# Editing a minibinder against an OmpR family response regulator

The binder covers a mostly helical patch on a DNA-binding response regulator of the OmpR family from Alphaproteobacteria. The surface mixes hydrophobic, polar and basic side chains, with acidic residues in the neighboring loops. None of these binders has been made or assayed, so all structures and outcomes here are computed.

Target sequence: MTHALIIDDNMIFSHSVQKRLEGIGFRSFDKTWTEAQALTAADRRNPDLIVIGDDVEEGSALRAAQAITEKVPVPVLMVTADPIRAKLAIEDQGTVKGPFLLNQIEEAVKQARHVSPRSLDE

Starting binder, 68 residues: MKEEVKEEIKRIFQQLRSANSFEEFAELFDRLLRIQDENPDLEDFLVRMMPGHIGVWRRYRRELERRQ

Backbone model:
Amino acid sequence: MTHALIIDDNMIFSHSVQKRLEGIGFRSFDKTWTEAQALTAADRRNPDLIVIGDDVEEGSALRAAQAITEKVPVPVLMVTADPIRAKLAIEDQGTVKGPFLLNQIEEAVKQARHVSPRSLDE
Amino acid sequence: MKEEVKEEIKRIFQQLRSANSFEEFAELFDRLLRIQDENPDLEDFLVRMMPGHIGVWRRYRRELERRQ
Repeated sequence: MTHALIIDDNMIFSHSVQKRLEGIGFRSFDKTWTEAQALTAADRRNPDLIVIGDDVEEGSALRAAQAITEKVPVPVLMVTADPIRAKLAIEDQGTVKGPFLLNQIEEAVKQARHVSPRSLDE
Repeated sequence: MKEEVKEEIKRIFQQLRSANSFEEFAELFDRLLRIQDENPDLEDFLVRMMPGHIGVWRRYRRELERRQ
């Protein structure tokens, strides 16, 4: 099952994310722009991936992703169109990965799926 | 060809600024998404233009929320 939940209020950005995920096999999407919408969408259909973007308050989209992952452990990616934000990608040590640029989504998803659930003993 | 498509995108954003109904905004945003699908090379151009017009979208986002 390949369903993604996208949390961002820039619809052009969310469409770009959807298009790129379609290219790597995602088949269905919930595009949401509030914390409440995201929680409702995840309850109706559990996502296999959560993407949070630039244009939501980090606390509210992140809070939604955290609440969802407490029930259903899925990868969470932060994606940005802002190169300055992308420079901070390696400092995020939680279950949320990123931020990544739009053109980095495909690789970020491969890494997240490959390592989740993760062991470093390979 | 690329310049012609960028000019069409600019015209659509200008129409968004003067649109005065939810249906008009929805149709114009739908056109932008179709152009994005047909022109993957313009992804960054379109995404970067949206922040300059995000107030238009956020106004109509509130109407979307009321309709739910």

The binder meets the target through its second and third helices. Each mutant is built on the best design so far, the baseline, and compared with it. Edits carry forward only when a mutant becomes the new baseline.

## E65Y

E65Y leaves the ranking essentially unchanged. The helix 3 glutamate hydrogen-bonds to target W33, whereas tyrosine rests against target M11, K31 and W33. Trading a polar contact for broader packing appears to be an even exchange.

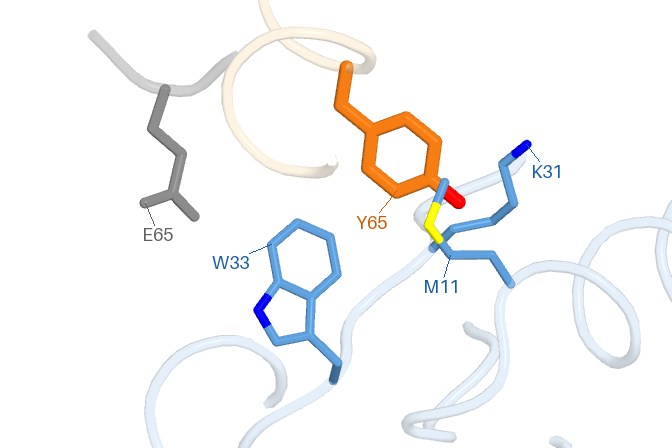
E65Y with target M11, K31 and W33, showing the old side chain in gray, the new in orange and target residues in blue. Throughout, dashed lines are the polar contacts of just the one model drawn; a bond that most other predictions lack is treated as absent in the text.

## Q36I/I54S

The pair Q36I/I54S is disfavored by the calculation. On helix 2, glutamine contacts target H15 and hydrogen-bonds to target S16; isoleucine gives up both for target I12. On helix 3, serine loses I54's faint contact with target D9 and N10. Either edit could be responsible.

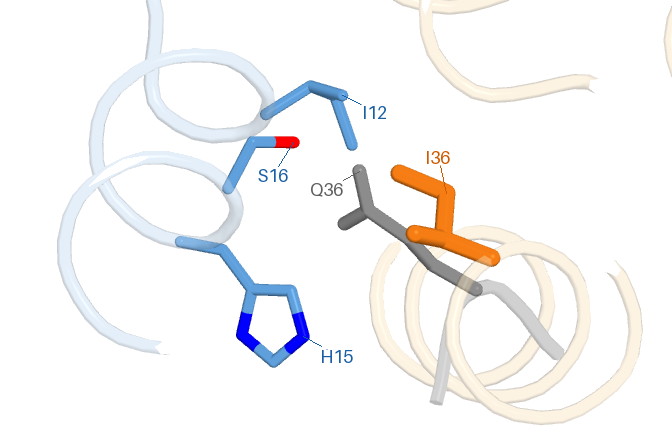
Q36I with target I12, H15 and S16.

## E43I

With E43I, predicted affinity decreases. This helix 3 glutamate forms a salt bridge with target R20 and lies against target S16 and L102. Isoleucine cannot pair with the arginine and only grazes the other two.

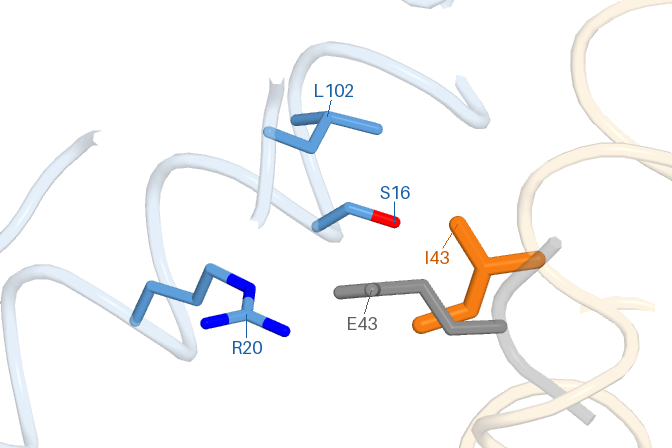
E43I beside target S16, R20 and L102.

## L46Y

L46Y ranks far lower. The helix 3 leucine just brushes target I12, and the tyrosine mutant cannot be placed reliably on the target. The ring may be too bulky here, but there are no dependable contacts to confirm that.

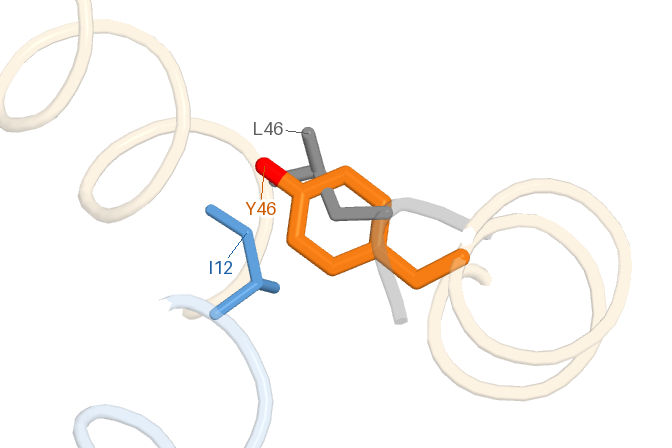
L46Y and target I12.

## E43L

E43L underperforms in silico. Unlike isoleucine, leucine preserves the packing against target S16 and L102, but it too lacks the bridge to target R20. Together, the two mutants suggest that packing cannot replace the charge.

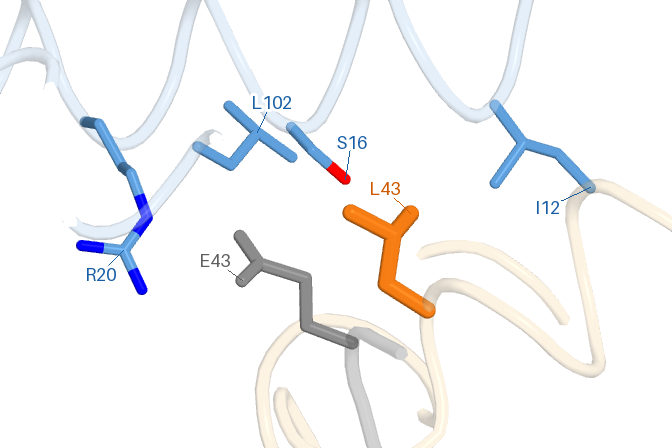
E43L with target I12, S16, R20 and L102.

## W57I

The calculation is indifferent to W57I. Isoleucine keeps this helix 3 position against target M11 but loses tryptophan's hydrogen bond to the target D9 backbone. That bond seems dispensable, so its loss in Q36I/I54S, E43I and E43L probably does not explain those results.

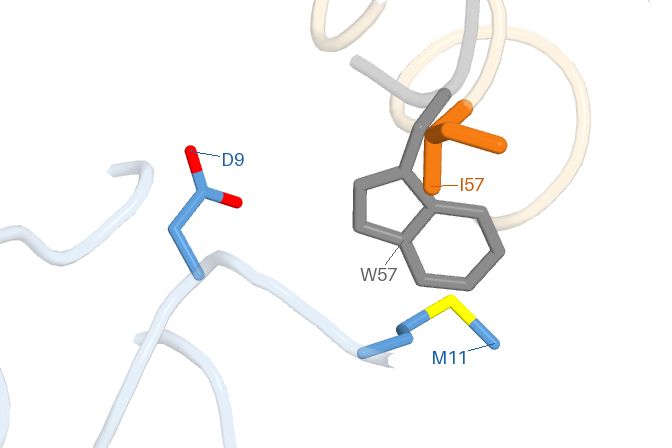
W57I near target D9 and M11.

## E43Q/R58K

E43Q/R58K is predicted to destabilize the complex. Glutamine still reaches target R20, but through a hydrogen bond without charge pairing. Lysine, farther along helix 3, touches target E57 and gives up arginine's bridge to target D9. Both salt bridges disappear together, so their costs cannot be separated.

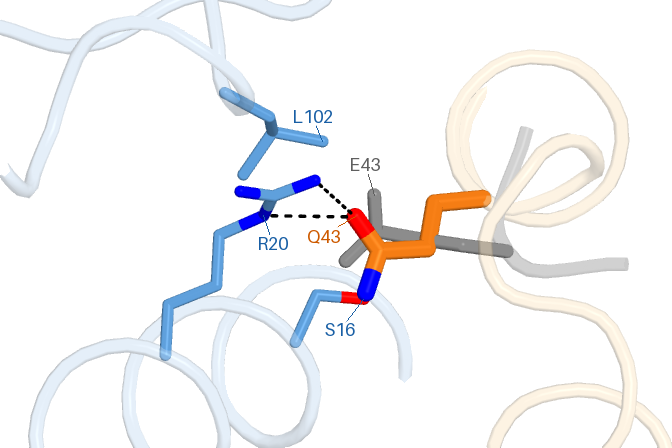
E43Q with target S16, R20 and L102.

## P51K

P51K ranks higher and becomes the baseline. Proline hardly reaches target N10, while lysine forms a salt bridge with target D54 in an acidic loop. Binder M50 also gains contact with target M11. Besides the new charge pair, removing proline may help helix 3 by restoring a backbone hydrogen-bond donor.

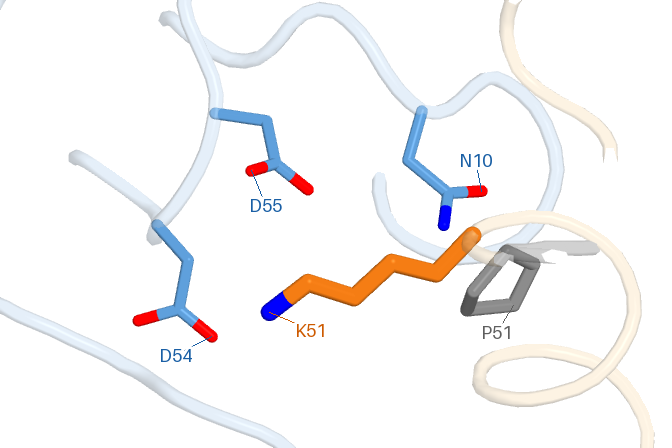
P51K with target N10, D54 and D55.

## D37S

D37S ranks level with the baseline. Serine drops the hydrogen bond from helix 2 to target H15, while binder R48 gains one to the target A81 backbone. Either the aspartate's bond is worth little, or shifts elsewhere compensate.

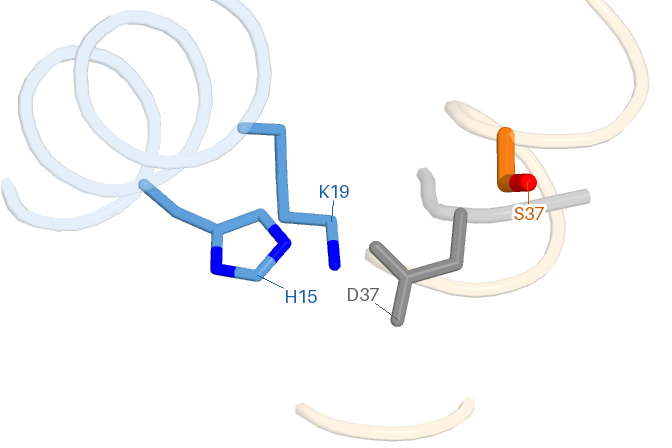
D37S beside target H15 and K19.

## D37A/E43Y

Predicted affinity decreases sharply with D37A/E43Y. Alanine loses the bond to target H15. Tyrosine lies against target I12, S16 and L102 but forfeits glutamate's bridge to target R20 and its hydrogen bond to S16. Earlier single edits point toward position 43, although neither of these substitutions is tested alone.

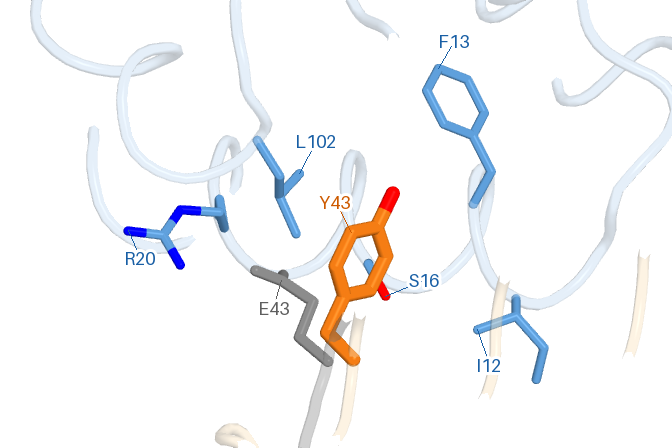
E43Y with target I12, F13, S16, R20 and L102.

## M50E

M50E is strongly disfavored by the calculation. The helix 3 methionine sits against target N10, M11 and I12. Glutamate keeps those contacts and even hydrogen-bonds to the backbone of the latter two, though binder L33, I54 and W57 lose contacts. Stripping water from a carboxylate probably costs more than the new bonds repay.

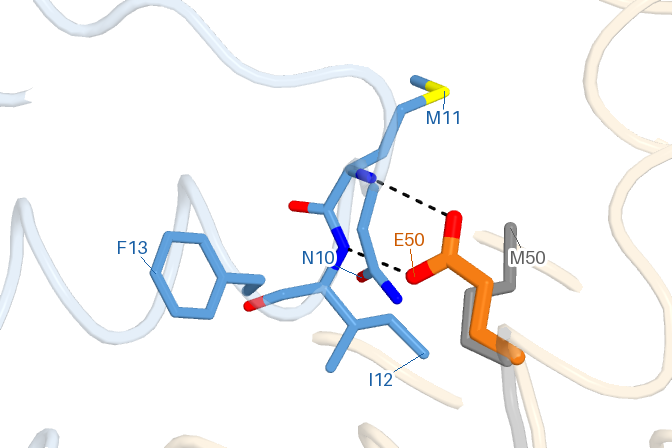
M50E with target N10, M11, I12 and F13.

## V47T

V47T ranks lower. The helix 3 valine nestles among target I12, F13 and A81, with its backbone hydrogen-bonded to target N10. Threonine keeps all but the I12 contact. Since the shapes are so similar, the likely problem is a hydroxyl in a hydrophobic spot.

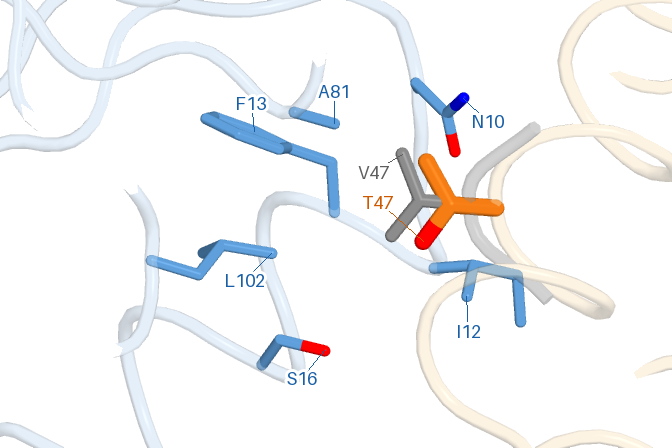
V47T among target N10, I12, F13, S16, A81 and L102.

## M50Q

M50Q underperforms in silico. Glutamine hydrogen-bonds to the target I12 backbone but loses methionine's contact with target M11. The penalty is milder than for glutamate, consistent with a site that dislikes polarity and dislikes negative charge more.

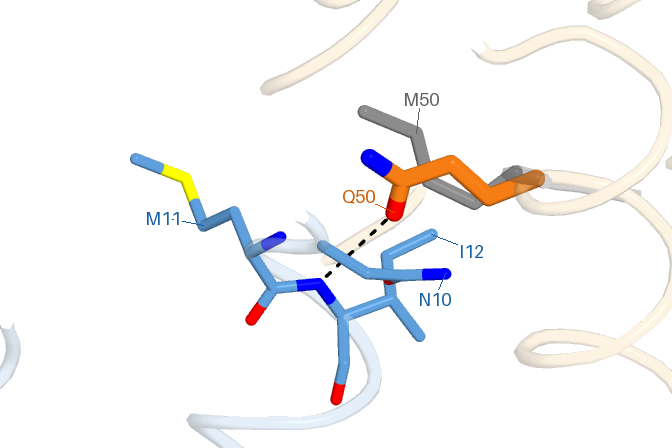
M50Q with target N10, M11 and I12.

## L32F/R58D

L32F/R58D ranks far lower, and no trustworthy binding arrangement emerges. In the baseline, L32 on helix 2 skims target I12, while R58 pairs with target D9 and touches target E57. Aspartate could repel those acids, and phenylalanine could crowd its surroundings, but neither effect is isolated.

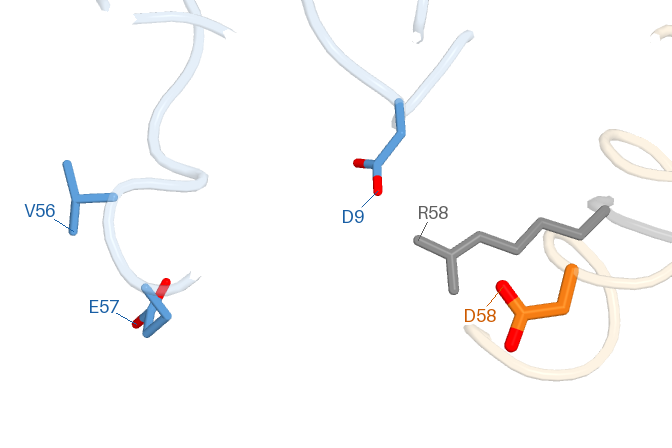
R58D near target D9, V56 and E57.

## V47Q

V47Q is predicted to destabilize the complex substantially. Glutamine retains valine's neighbors, hydrogen-bonds to target N10 and also reaches target L102, while binder Q36 and M50 lose some packing. As with threonine, a polar group seems poorly suited to this hydrophobic site, and the extra length may add strain.

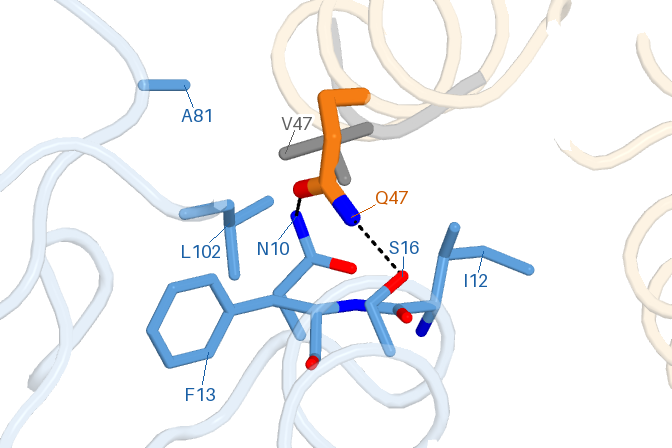
V47Q among target N10, I12, F13, S16, A81 and L102.

## R61V

The calculation disfavors R61V. Valine keeps this helix 3 position against target W33 but loses arginine's salt bridges to target D9 and E57. The positive charge apparently matters beside these acidic loops.

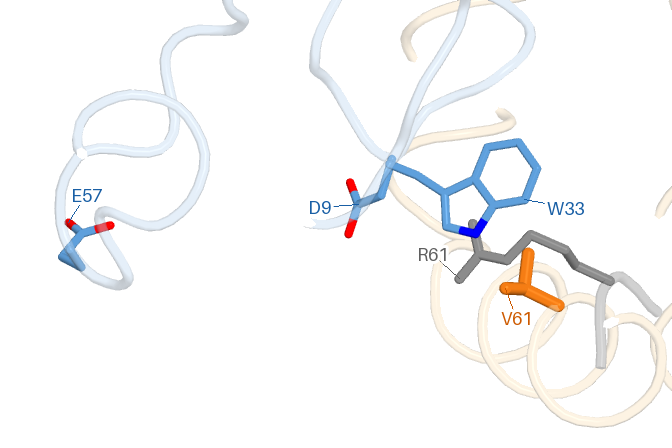
R61V with target D9, W33 and E57.

## L33F

Predicted affinity holds steady with L33F. On helix 2, phenylalanine keeps leucine's contacts with target M11 and H15 and adds target I12. Binder F29 and M50 lose touch with target M11, which may cancel the gain.

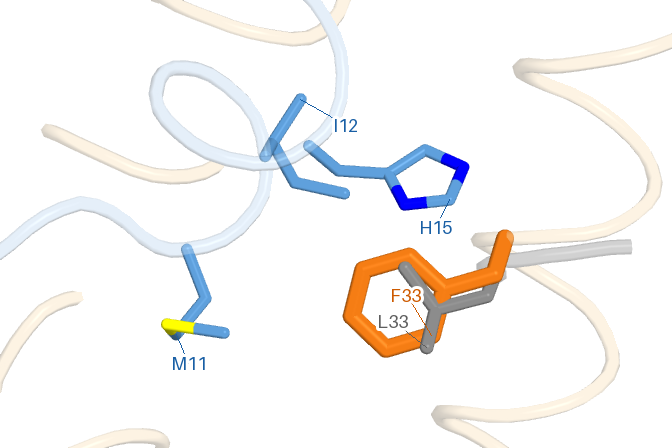
L33F beside target M11, I12 and H15.

## L46I/W57M

L46I/W57M outperforms the baseline in silico, so both edits join P51K. Isoleucine settles against target I12, which leucine only brushes. Methionine gives up the hydrogen bond to the target D9 backbone but contacts target N10 as well as M11. Binder F29 and L33 also gain contact with target I12. Closer packing around that residue is a plausible explanation, though neither edit can be credited alone.

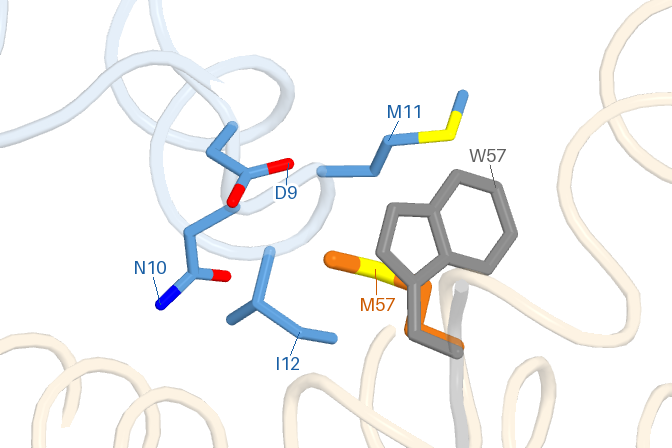
W57M with target D9, N10, M11 and I12.

## D44A

With D44A, predicted affinity increases, and the edit is kept. The helix 3 aspartate rests against target A81, whereas alanine only grazes target A81 and L102, so the contacts alone do not explain the gain. Removing a charge beside nonpolar surface may reduce the cost of shedding water.

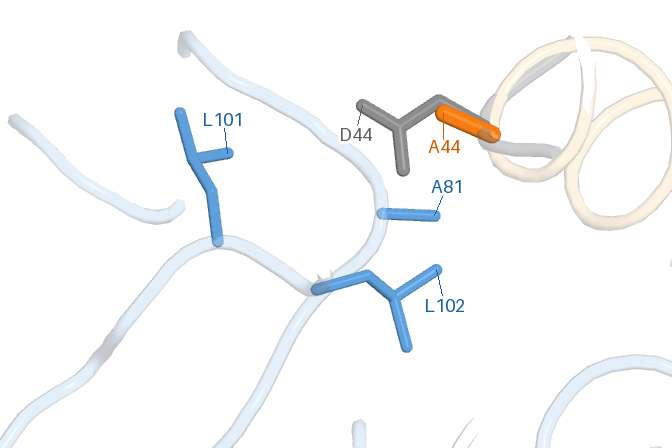
D44A near target A81, L101 and L102.

## The final design: D44A/L46I/P51K/W57M

The best design overall carries D44A/L46I/P51K/W57M, all on helix 3. It ranks far higher than the starting binder, and its interface is predicted with confidence.

Final sequence: MKEEVKEEIKRIFQQLRSANSFEEFAELFDRLLRIQDENPDLEAFIVRMMKGHIGVMRRYRRELERRQ

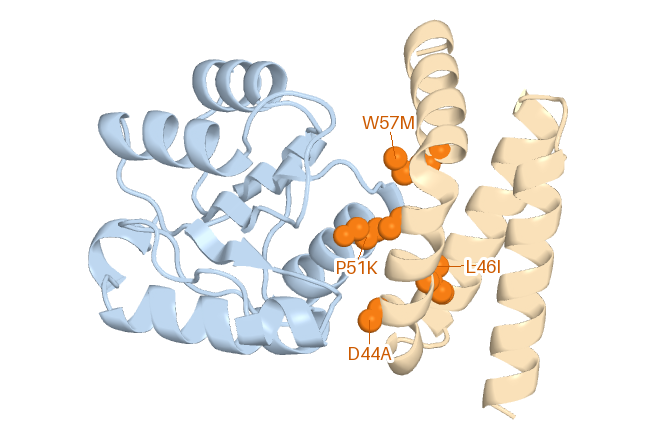
The final complex, with the target pale blue, the binder pale orange and the side chains of D44A/L46I/P51K/W57M as orange spheres.

## What this target wants from a binder

The predictions favor a nonpolar center over target M11, I12, F13 and A81. Binder V47 and M50 have the clearest support, with I46 and M57 favored as a pair and alanine preferred to aspartate at 44. Around that center, they favor complementary charges: binder E43 facing target R20, K51 facing target D54 and D55, and R61 facing target D9 and E57. Binder R58 probably belongs with them, although it is only edited alongside other positions. Binder positions 33, 37, 57 and 65 each tolerate the single substitution tried.

The calculations argue against polar side chains at binder positions 47 and 50, even when they form hydrogen bonds, and against tyrosine at 46. They also disfavor trading the salt bridges at 43 and 61 for hydrophobic contact.